The target is a DUF4326 domain-containing protein, with this sequence: MNRCRAVNLNKEPCDVVVMRPSKWGNPFPLRREEDREVVLDKYKNWLTEQIRTGNLTREDFKELEGKRLGCCCKPKLCHADILSYVANKLFEPSLDKLFDI

The starting design is an 87-residue minibinder: SEVAEQEFLFEVIEEFMNAMPEFSEEERREAKRIREMFLEAKKRNGGKLTEEEKAYFRLEINMMLELIESKGLYEDFKEFFKRKKNQ

Computed backbone of the complex, before any changes:
């Protein structure tokens, strides 16, 4: 499986822009820096709910496979880090990871 | 089948996390909640899951395995899993 990763689009080339108005964008505004972790947790929960309900599908996530996901926040933790993490975990075979023997 | 594998994995993960002191009560509770969601989804669908549901539960399993790994317990889990599989 080709892994995707978050990049700062102002510092290196990206393949997919994942900021609003993209469907991958974070719908939860960050108003204060101290709220960053809370806001990103909300994004993770929202994203996994979109997967559970089928609003974002395996086909949608195939767009991200092996791609550099562009945001403007790196090196700060941002929703693109959450998105890349979830995308990479979504397609990992659980048994293959367990039985890498 | 993937559904049967997921069911077994959720069961073994919950048992492992209950047995190992490195996991917080919150972590144990979350694993139990996700397994309950899985079982309810399966019951609602007559023993089947949609492709989207299978993908979601695969994601949850992979995140739980990463949590186990982050505690330094992945090799312990693999041995535990192997013993449970051979019962």
């Amino acid at each position: 499986m080709n892994r995707c990763r978050a990049v700062n689009l102002n510092k290196e080339p990206c393949d997919v822009v994942v900021m609003r108005p993209s469907k991958w964008g974070n719908p939860f505004p960050l108003r204060r820096e101290e709220d960053r972790e809370v806001v990103l947790d909300k994004y993770k929960n929202w994203l996994t709910e979109q997967i559970r309900t089928g609003n974002l599908t395996r086909e949608d996530f195939k767009e991200l496979e092996g791609k550099r996901l562009g945001c403007c926040c790196k090196p700060k933790l941002c929703h693109a880090d959450i998105l890349s993490y979830v995308a990479n975990k979504l397609f990992e075979p659980s048994l293959d990871k367990l039985f890498d023997i | 089948s993937e559904v049967a594998e997921q069911e077994f994995l959720f069961e073994v993960i919950e048992e492992f996390m209950n047995a190992m002191p490195e996991f917080s009560e919150e972590e144990r509770r979350e694993a139990k909640r996700i397994r309950e969601m899985f079982l309810e989804a399966k019951k609602r669908n007559g023993g089947k899951l949609t492709e989207e549901e299978k993908a979601y539960f695969r994601l949850e399993i992979n995140m739980m395995l990463e949590l186990i790994e982050s505690k330094g317990l992945y090799e312990d889990f693999k041995e535990f899993f192997k013993r449970k599989k051979n019962q």

The site spans the target's helices around Thr48 and Arg52 and around Tyr85 and Lys89, and continues to Leu98 and Phe99 near the end of the chain. The binder's third helix supplies most of the starting contacts, while its fourth meets target Leu98 and Phe99. Every structure and outcome here is computed, with no experimental confirmation. Each round makes one replacement in the parent, the best design so far.

## Round 1: Glu69Gly

With Glu69Gly in place, the binder is predicted to bind the target much as before. Neither residue makes a steady target contact from this spot on the third helix, which may explain the indifference. Binder Leu9 picks up a contact with target Leu98, but the parent stays.

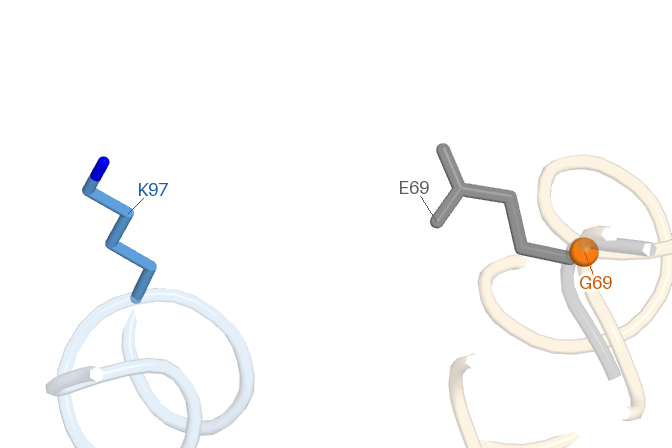
Glu69Gly, with the old side chain in gray, the new residue in orange and target Lys97 in blue. Dashes in these pictures mark polar contacts in a single prediction; a bond that most other predictions lack is treated as absent in the text.

## Round 2: Glu52Pro

With Glu52Pro, the binder is predicted to grip the target far better. Both residues rest against target Gly54, so the contacts alone do not explain the gain. Position 52 lies near the start of the third helix, where proline's rigid ring may steady the backbone beside this target loop. Pro52 is carried forward.

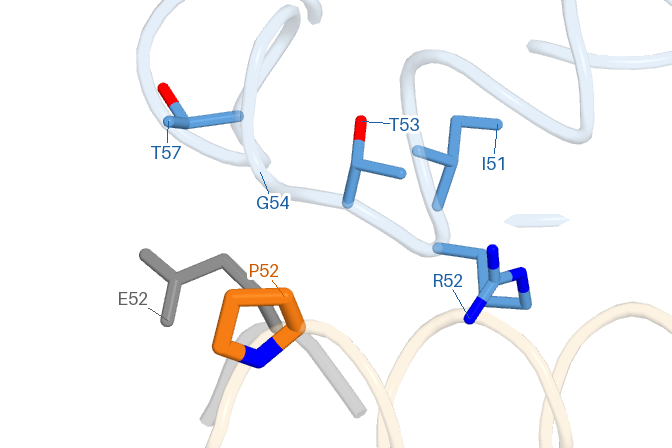
Glu52Pro beside target Ile51, Arg52, Thr53, Gly54 and Thr57.

## Round 3: Glu66Asp

Once Glu66Asp is in the sequence, affinity is expected to be higher. This third-helix position keeps its hydrogen bond to target Tyr85 and its salt bridge with target Lys89, though it stops packing against Tyr85 and comes near the like charge of target Glu92. Aspartate is one carbon shorter and may hold the same acidic group in a better position. Asp66 joins the parent.

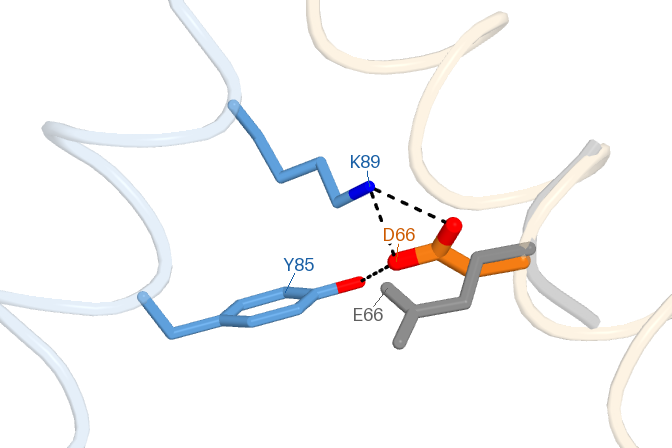
Glu66Asp with target Tyr85 and Lys89.

## Round 4: Asn62Leu

Here Asn62Leu is modeled, and it appears to enhance binding. In the middle of the third helix, asparagine hydrogen-bonds to the backbone of target Lys89 and Glu92. Leucine cannot, but it stays against Lys89 and reaches target Leu95, while binder Arg58 takes over the backbone bonds and also meets Leu95.

Gaining hydrophobic contact while keeping that backbone satisfied plausibly outweighs the packing lost elsewhere: binder Leu9, Leu59 and Asp66 no longer press against target Leu98, Leu90 and Lys89, respectively. Leu62 is kept.

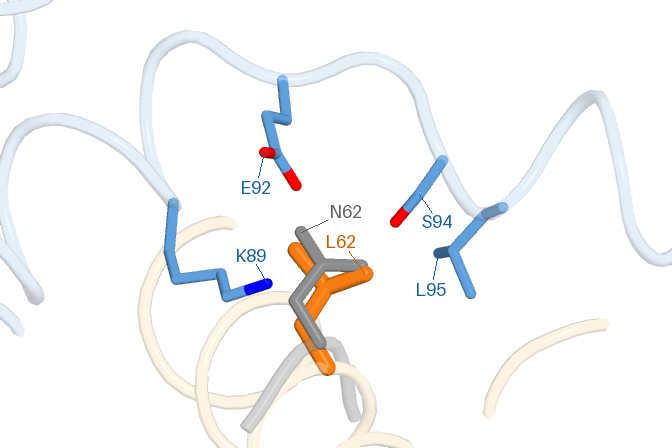
Asn62Leu among target Lys89, Glu92, Ser94 and Leu95.

## Round 5: Tyr56Asp

Owing to Tyr56Asp, the predicted complex weakens sharply. The parent's tyrosine extends from the third helix to lie against target Thr48 and Arg52, whereas the aspartate variant cannot be placed reliably on the target. A small, charged group is probably a poor substitute for a broad ring. Tyr56 stays.

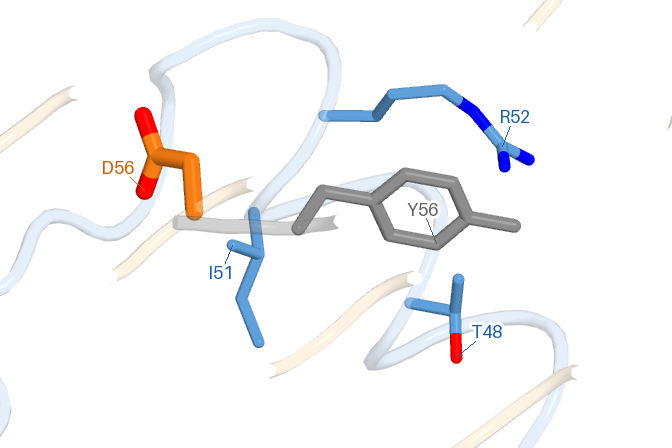
Tyr56Asp with target Thr48, Ile51 and Arg52.

## Round 6: Glu5Arg

The Glu5Arg variant is predicted to bind about as tightly as the parent. On the first helix, arginine retains glutamate's contact with target Phe99 and adds a salt bridge to target Asp96. Binder Lys82 and Lys85 also reach target Ile101. These additions near the target's chain end may be too exposed or mobile to matter, and the parent is unchanged.

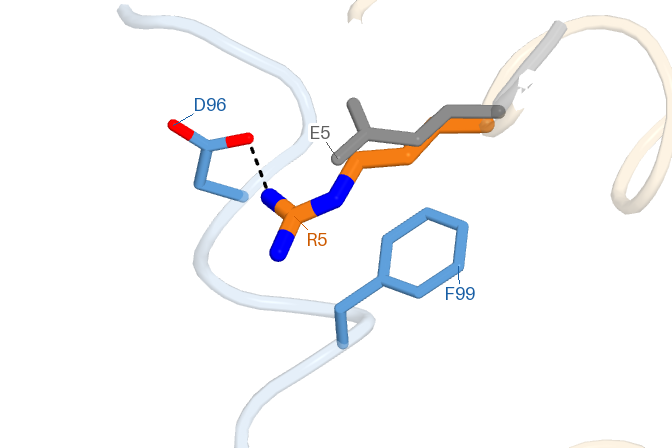
Glu5Arg next to target Asp96 and Phe99.

## Round 7: Asp66Glu

With Asp66Glu, the binder's predicted grip is far worse. Glutamate still bonds to target Tyr85 and pairs with target Lys89, and it packs against Tyr85 again. However, binder Arg58 loses its backbone hydrogen bonds to target Lys89 and Glu92, and binder Leu59 leaves target Val86. Accommodating the longer acid seems to disturb its neighbors along the helix. Asp66 remains.

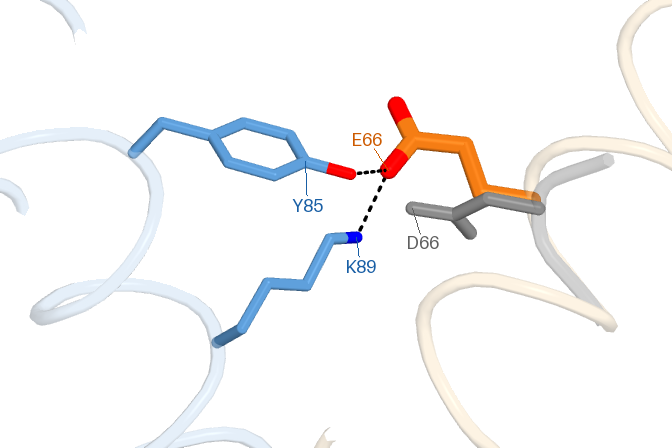
Asp66Glu alongside target Tyr85 and Lys89.

## Round 8: Glu5Gln

Once Glu5Gln is in the sequence, computed affinity is essentially unchanged. Glutamine stays against target Phe99 and hydrogen-bonds to target Asp96. Binder Leu9 reaches target Leu98, and binder Lys82 and Lys85 reach target Ile101, while binder Arg58 loses its bond to target Lys89. Negative, positive and neutral residues fare alike at position 5, suggesting that its charge matters little. The parent keeps Glu5.

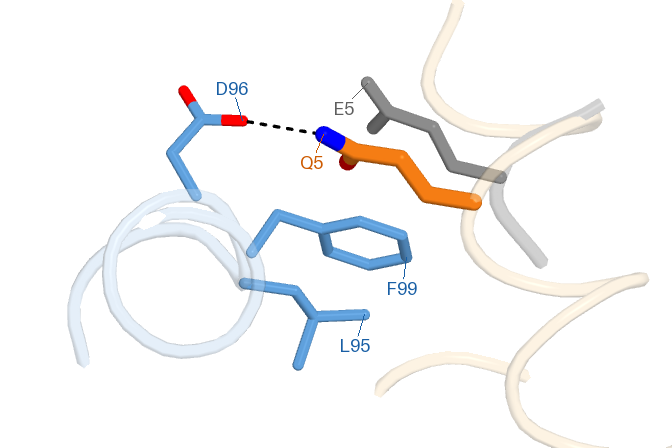
Glu5Gln near target Leu95, Asp96 and Phe99.

## Round 9: Leu59Trp

This round models Leu59Trp, which appears to impair binding severely. Leucine sits centrally on the third helix, tucked against target Val86 and Lys89. With tryptophan, no dependable bound arrangement emerges. Both are hydrophobic, so the likely problem is a double ring too bulky for the space. Leu59 is retained.

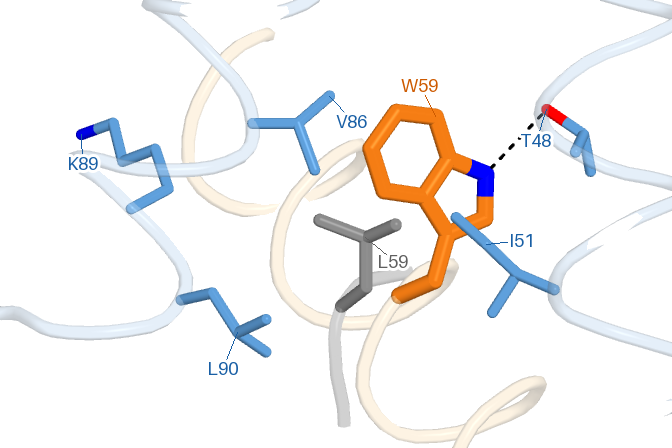
Leu59Trp among target Thr48, Ile51, Val86, Lys89 and Leu90.

## Round 10: Leu62Trp

Owing to Leu62Trp, the complex is predicted to weaken. Tryptophan keeps leucine's contacts with target Lys89 and Leu95 and adds target Glu92. Meanwhile, binder Arg58 loses its bonds to the target backbone, and binder Asp66 its salt bridge with Lys89. The large ring may gain its packing at the expense of these polar links. The parent stands.

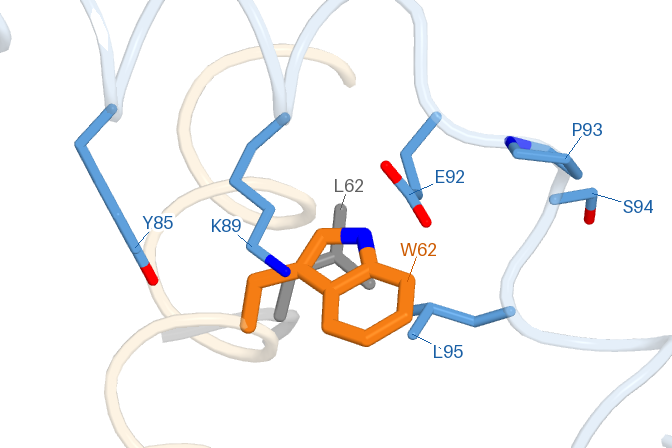
Leu62Trp with target residues including Lys89, Glu92 and Leu95.

## Round 11: Tyr56Gln

When it carries Tyr56Gln, the binder is expected to bind far more loosely. The ring that lies against target Thr48 and Arg52 is gone, and the binder's position becomes too uncertain to assign new contacts. Glutamine is neutral, so aspartate's charge was probably not the whole problem in round 5. Tyr56 is kept.

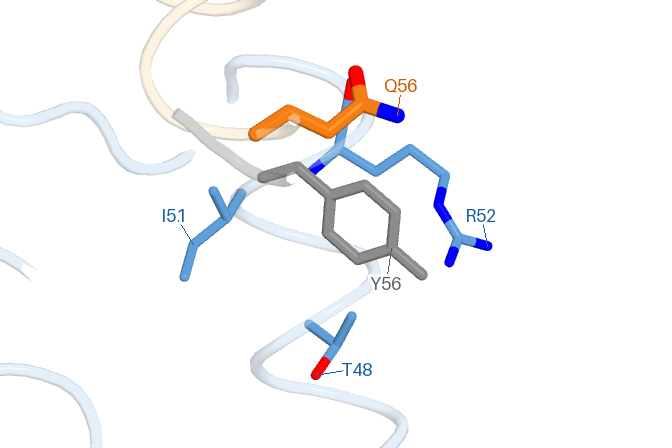
Tyr56Gln beside target Thr48, Ile51 and Arg52.

## Round 12: Met63Thr

With Met63Thr, the modeled binder grips the target much less well. Methionine reaches from the third helix to pack against target Tyr85, which threonine only grazes. Binder Arg58 also loses its bond to target Lys89, though binder Lys85 gains one to the backbone of target Ile101. The position appears to need methionine's nonpolar reach, and Met63 stays.

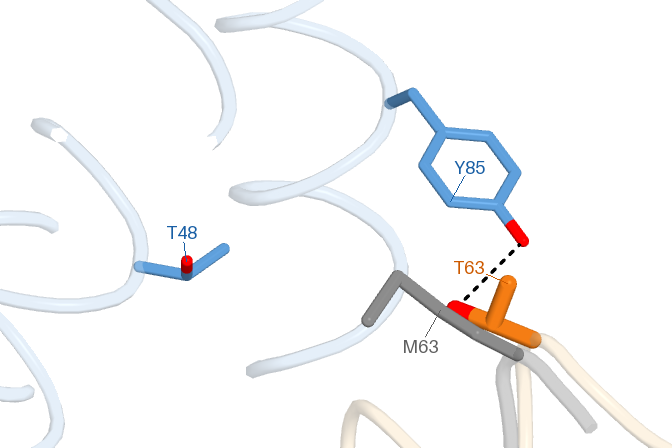
Met63Thr with target Thr48 and Tyr85.

## Round 13: Asp66Ala

Once Asp66Ala is in the sequence, predicted affinity is far lower. Alanine can form neither the hydrogen bond to target Tyr85 nor the salt bridge with target Lys89, and the variant has no trustworthy placement. Together with the glutamate results, this suggests that both the acidic group and its reach matter. The parent keeps Asp66.

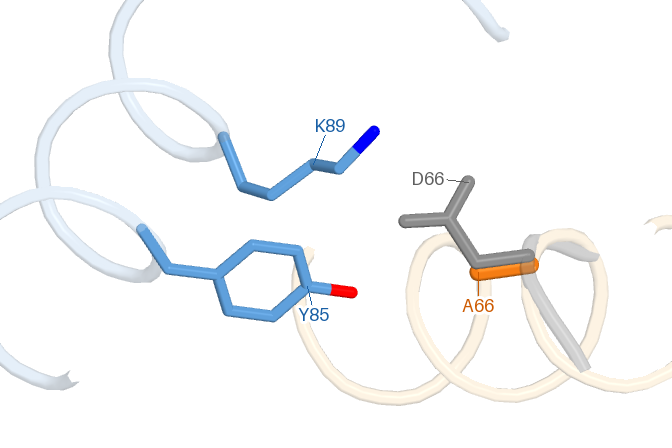
Asp66Ala laid onto the parent's pose, with target Tyr85 and Lys89.

## Round 14: Tyr56Asn

The replacement modeled here is Tyr56Asn, and it appears to impair binding greatly. Asparagine still touches target Arg52 but trades target Thr48 for Ile51. Binder Met37 now meets Arg52 too, while binder Arg58 loses its bonds to the target backbone. The binder may be settling differently around the smaller side chain. The replacement is dropped.

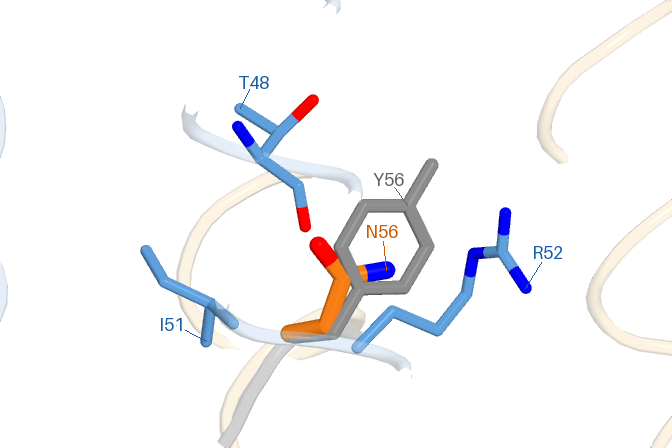
Tyr56Asn near target Thr48, Ile51 and Arg52.

## Round 15: Leu62Tyr

Owing to Leu62Tyr, the computed complex becomes much weaker. Tyrosine retains the contacts with target Lys89 and Leu95 and adds target Glu92 and Leu98, so the contacts do not account for the drop. As with tryptophan, a rigid aromatic ring may fit less comfortably than a compact leucine. Leu62 remains.

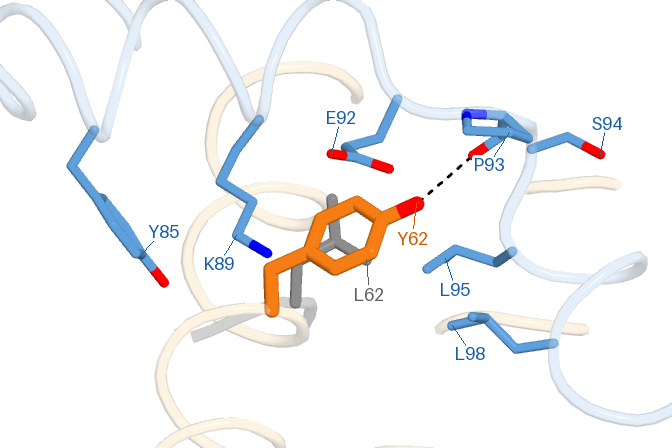
Leu62Tyr with target residues including Lys89, Glu92, Leu95 and Leu98.

## Round 16: Leu9Phe

With Leu9Phe in place, the binder is predicted to bind about as before. This first-helix position keeps its contact with target Phe99 and adds target Leu95, while binder Glu5 gains contacts with target Leu95 and Asp96. As at position 5, extra contact along this edge seems to bring little. The parent keeps Leu9.

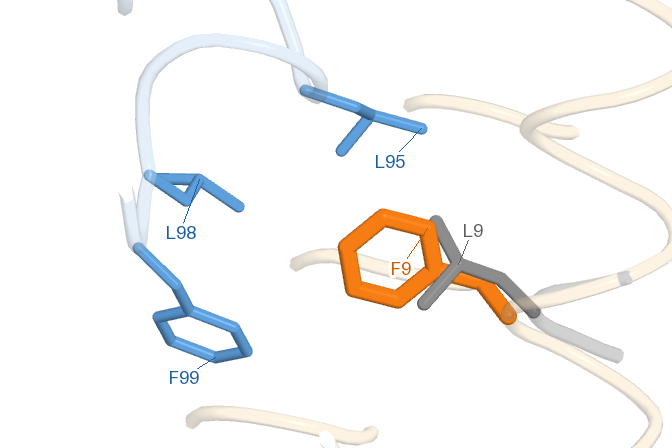
Leu9Phe beside target Leu95, Leu98 and Phe99.

## Round 17: Arg44Val

With Arg44Val, the binder's predicted grip is about the same. Arginine on the second helix sits near the like charge of target Arg52, whereas valine makes no lasting target contact. Any repulsion is probably mild, since flexible, exposed side chains can move apart and water screens their charges. Arg44 stays.

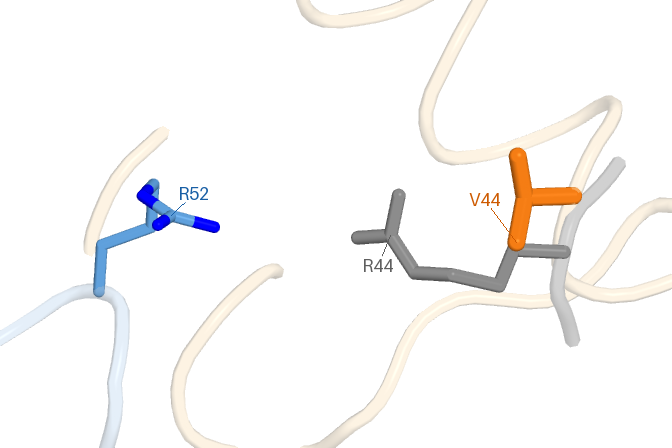
Arg44Val with target Arg52.

## Round 18: Pro52Ile

Once Pro52Ile is in the sequence, affinity is expected to be much lower. Proline rests against target Gly54, but the isoleucine variant yields no reliable bound structure. Proline now outranks both a charged and a hydrophobic residue, which points to its shape or backbone restraint as the likely advantage. Pro52 is retained.

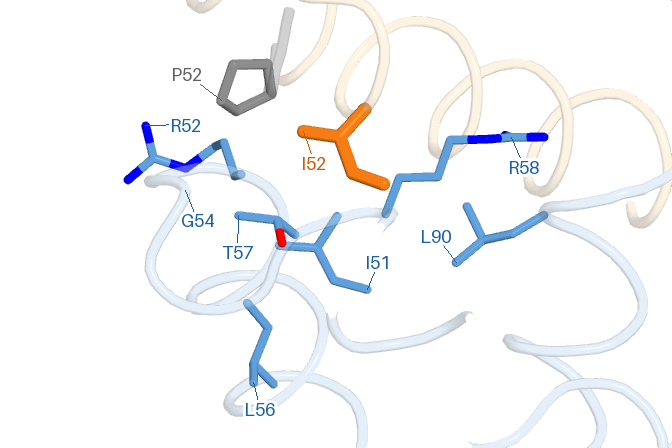
Pro52Ile with target residues including Ile51, Gly54, Arg58 and Leu90.

## Round 19: Tyr56His

In this case Tyr56His is modeled, and it appears to impair binding. Histidine lies against target Thr48 and Arg52 as tyrosine does, but binder Arg58 loses its backbone bonds to target Lys89 and Glu92. The setback is smaller than with aspartate, glutamine or asparagine, suggesting that a small aromatic ring partly stands in for a larger one. Tyr56 stays.

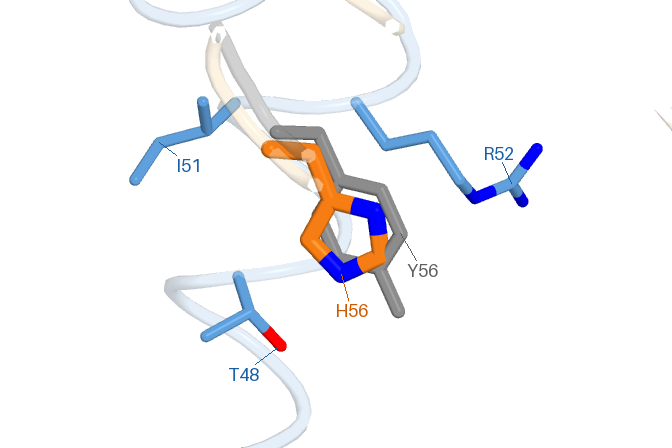
Tyr56His alongside target Thr48, Ile51 and Arg52.

## The resulting design

The best design in the series is the parent from round 4: SEVAEQEFLFEVIEEFMNAMPEFSEEERREAKRIREMFLEAKKRNGGKLTEPEKAYFRLEILMMLDLIESKGLYEDFKEFFKRKKNQ

It carries Glu52Pro, Asn62Leu and Glu66Asp. It is predicted to bind far better than the start, and its interface is modeled with confidence.

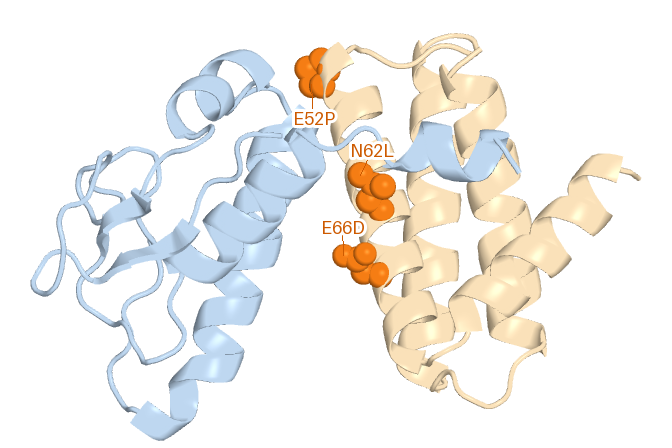
The whole final complex, with the target in pale blue, the binder in pale orange and the side chains that differ from the start as orange spheres.

## What this target wants

The predictions favor an interface carried by the binder's third helix. At one end, they prefer proline at 52 against target Gly54 and a broad aromatic ring, tyrosine, at 56 against target Thr48 and Arg52. In the middle, they favor nonaromatic hydrophobic side chains: Leu59 against target Val86 and Lys89, Leu62 against target Lys89 and Leu95, and the longer Met63 against target Tyr85. At 66, they prefer a short acid that engages target Tyr85 and Lys89.

Binder Arg58's hydrogen bonds to the backbone of target Lys89 and Glu92 look worth preserving, since several weaker variants lose them. Binder Ile61 meets target Leu95, and binder Phe81 covers target Leu98 and Phe99, although none of these three binder positions is tested directly. The replacements tried at binder positions 5, 9, 44 and 69 make little predicted difference.

The changes the predictions disfavor are bulky rings at 59 or 62, smaller polar residues at 56 or 63, a longer or missing acid at 66, and loss of the proline at 52. On this surface, they favor side chains of the appropriate size and shape over ones that simply touch more of the target.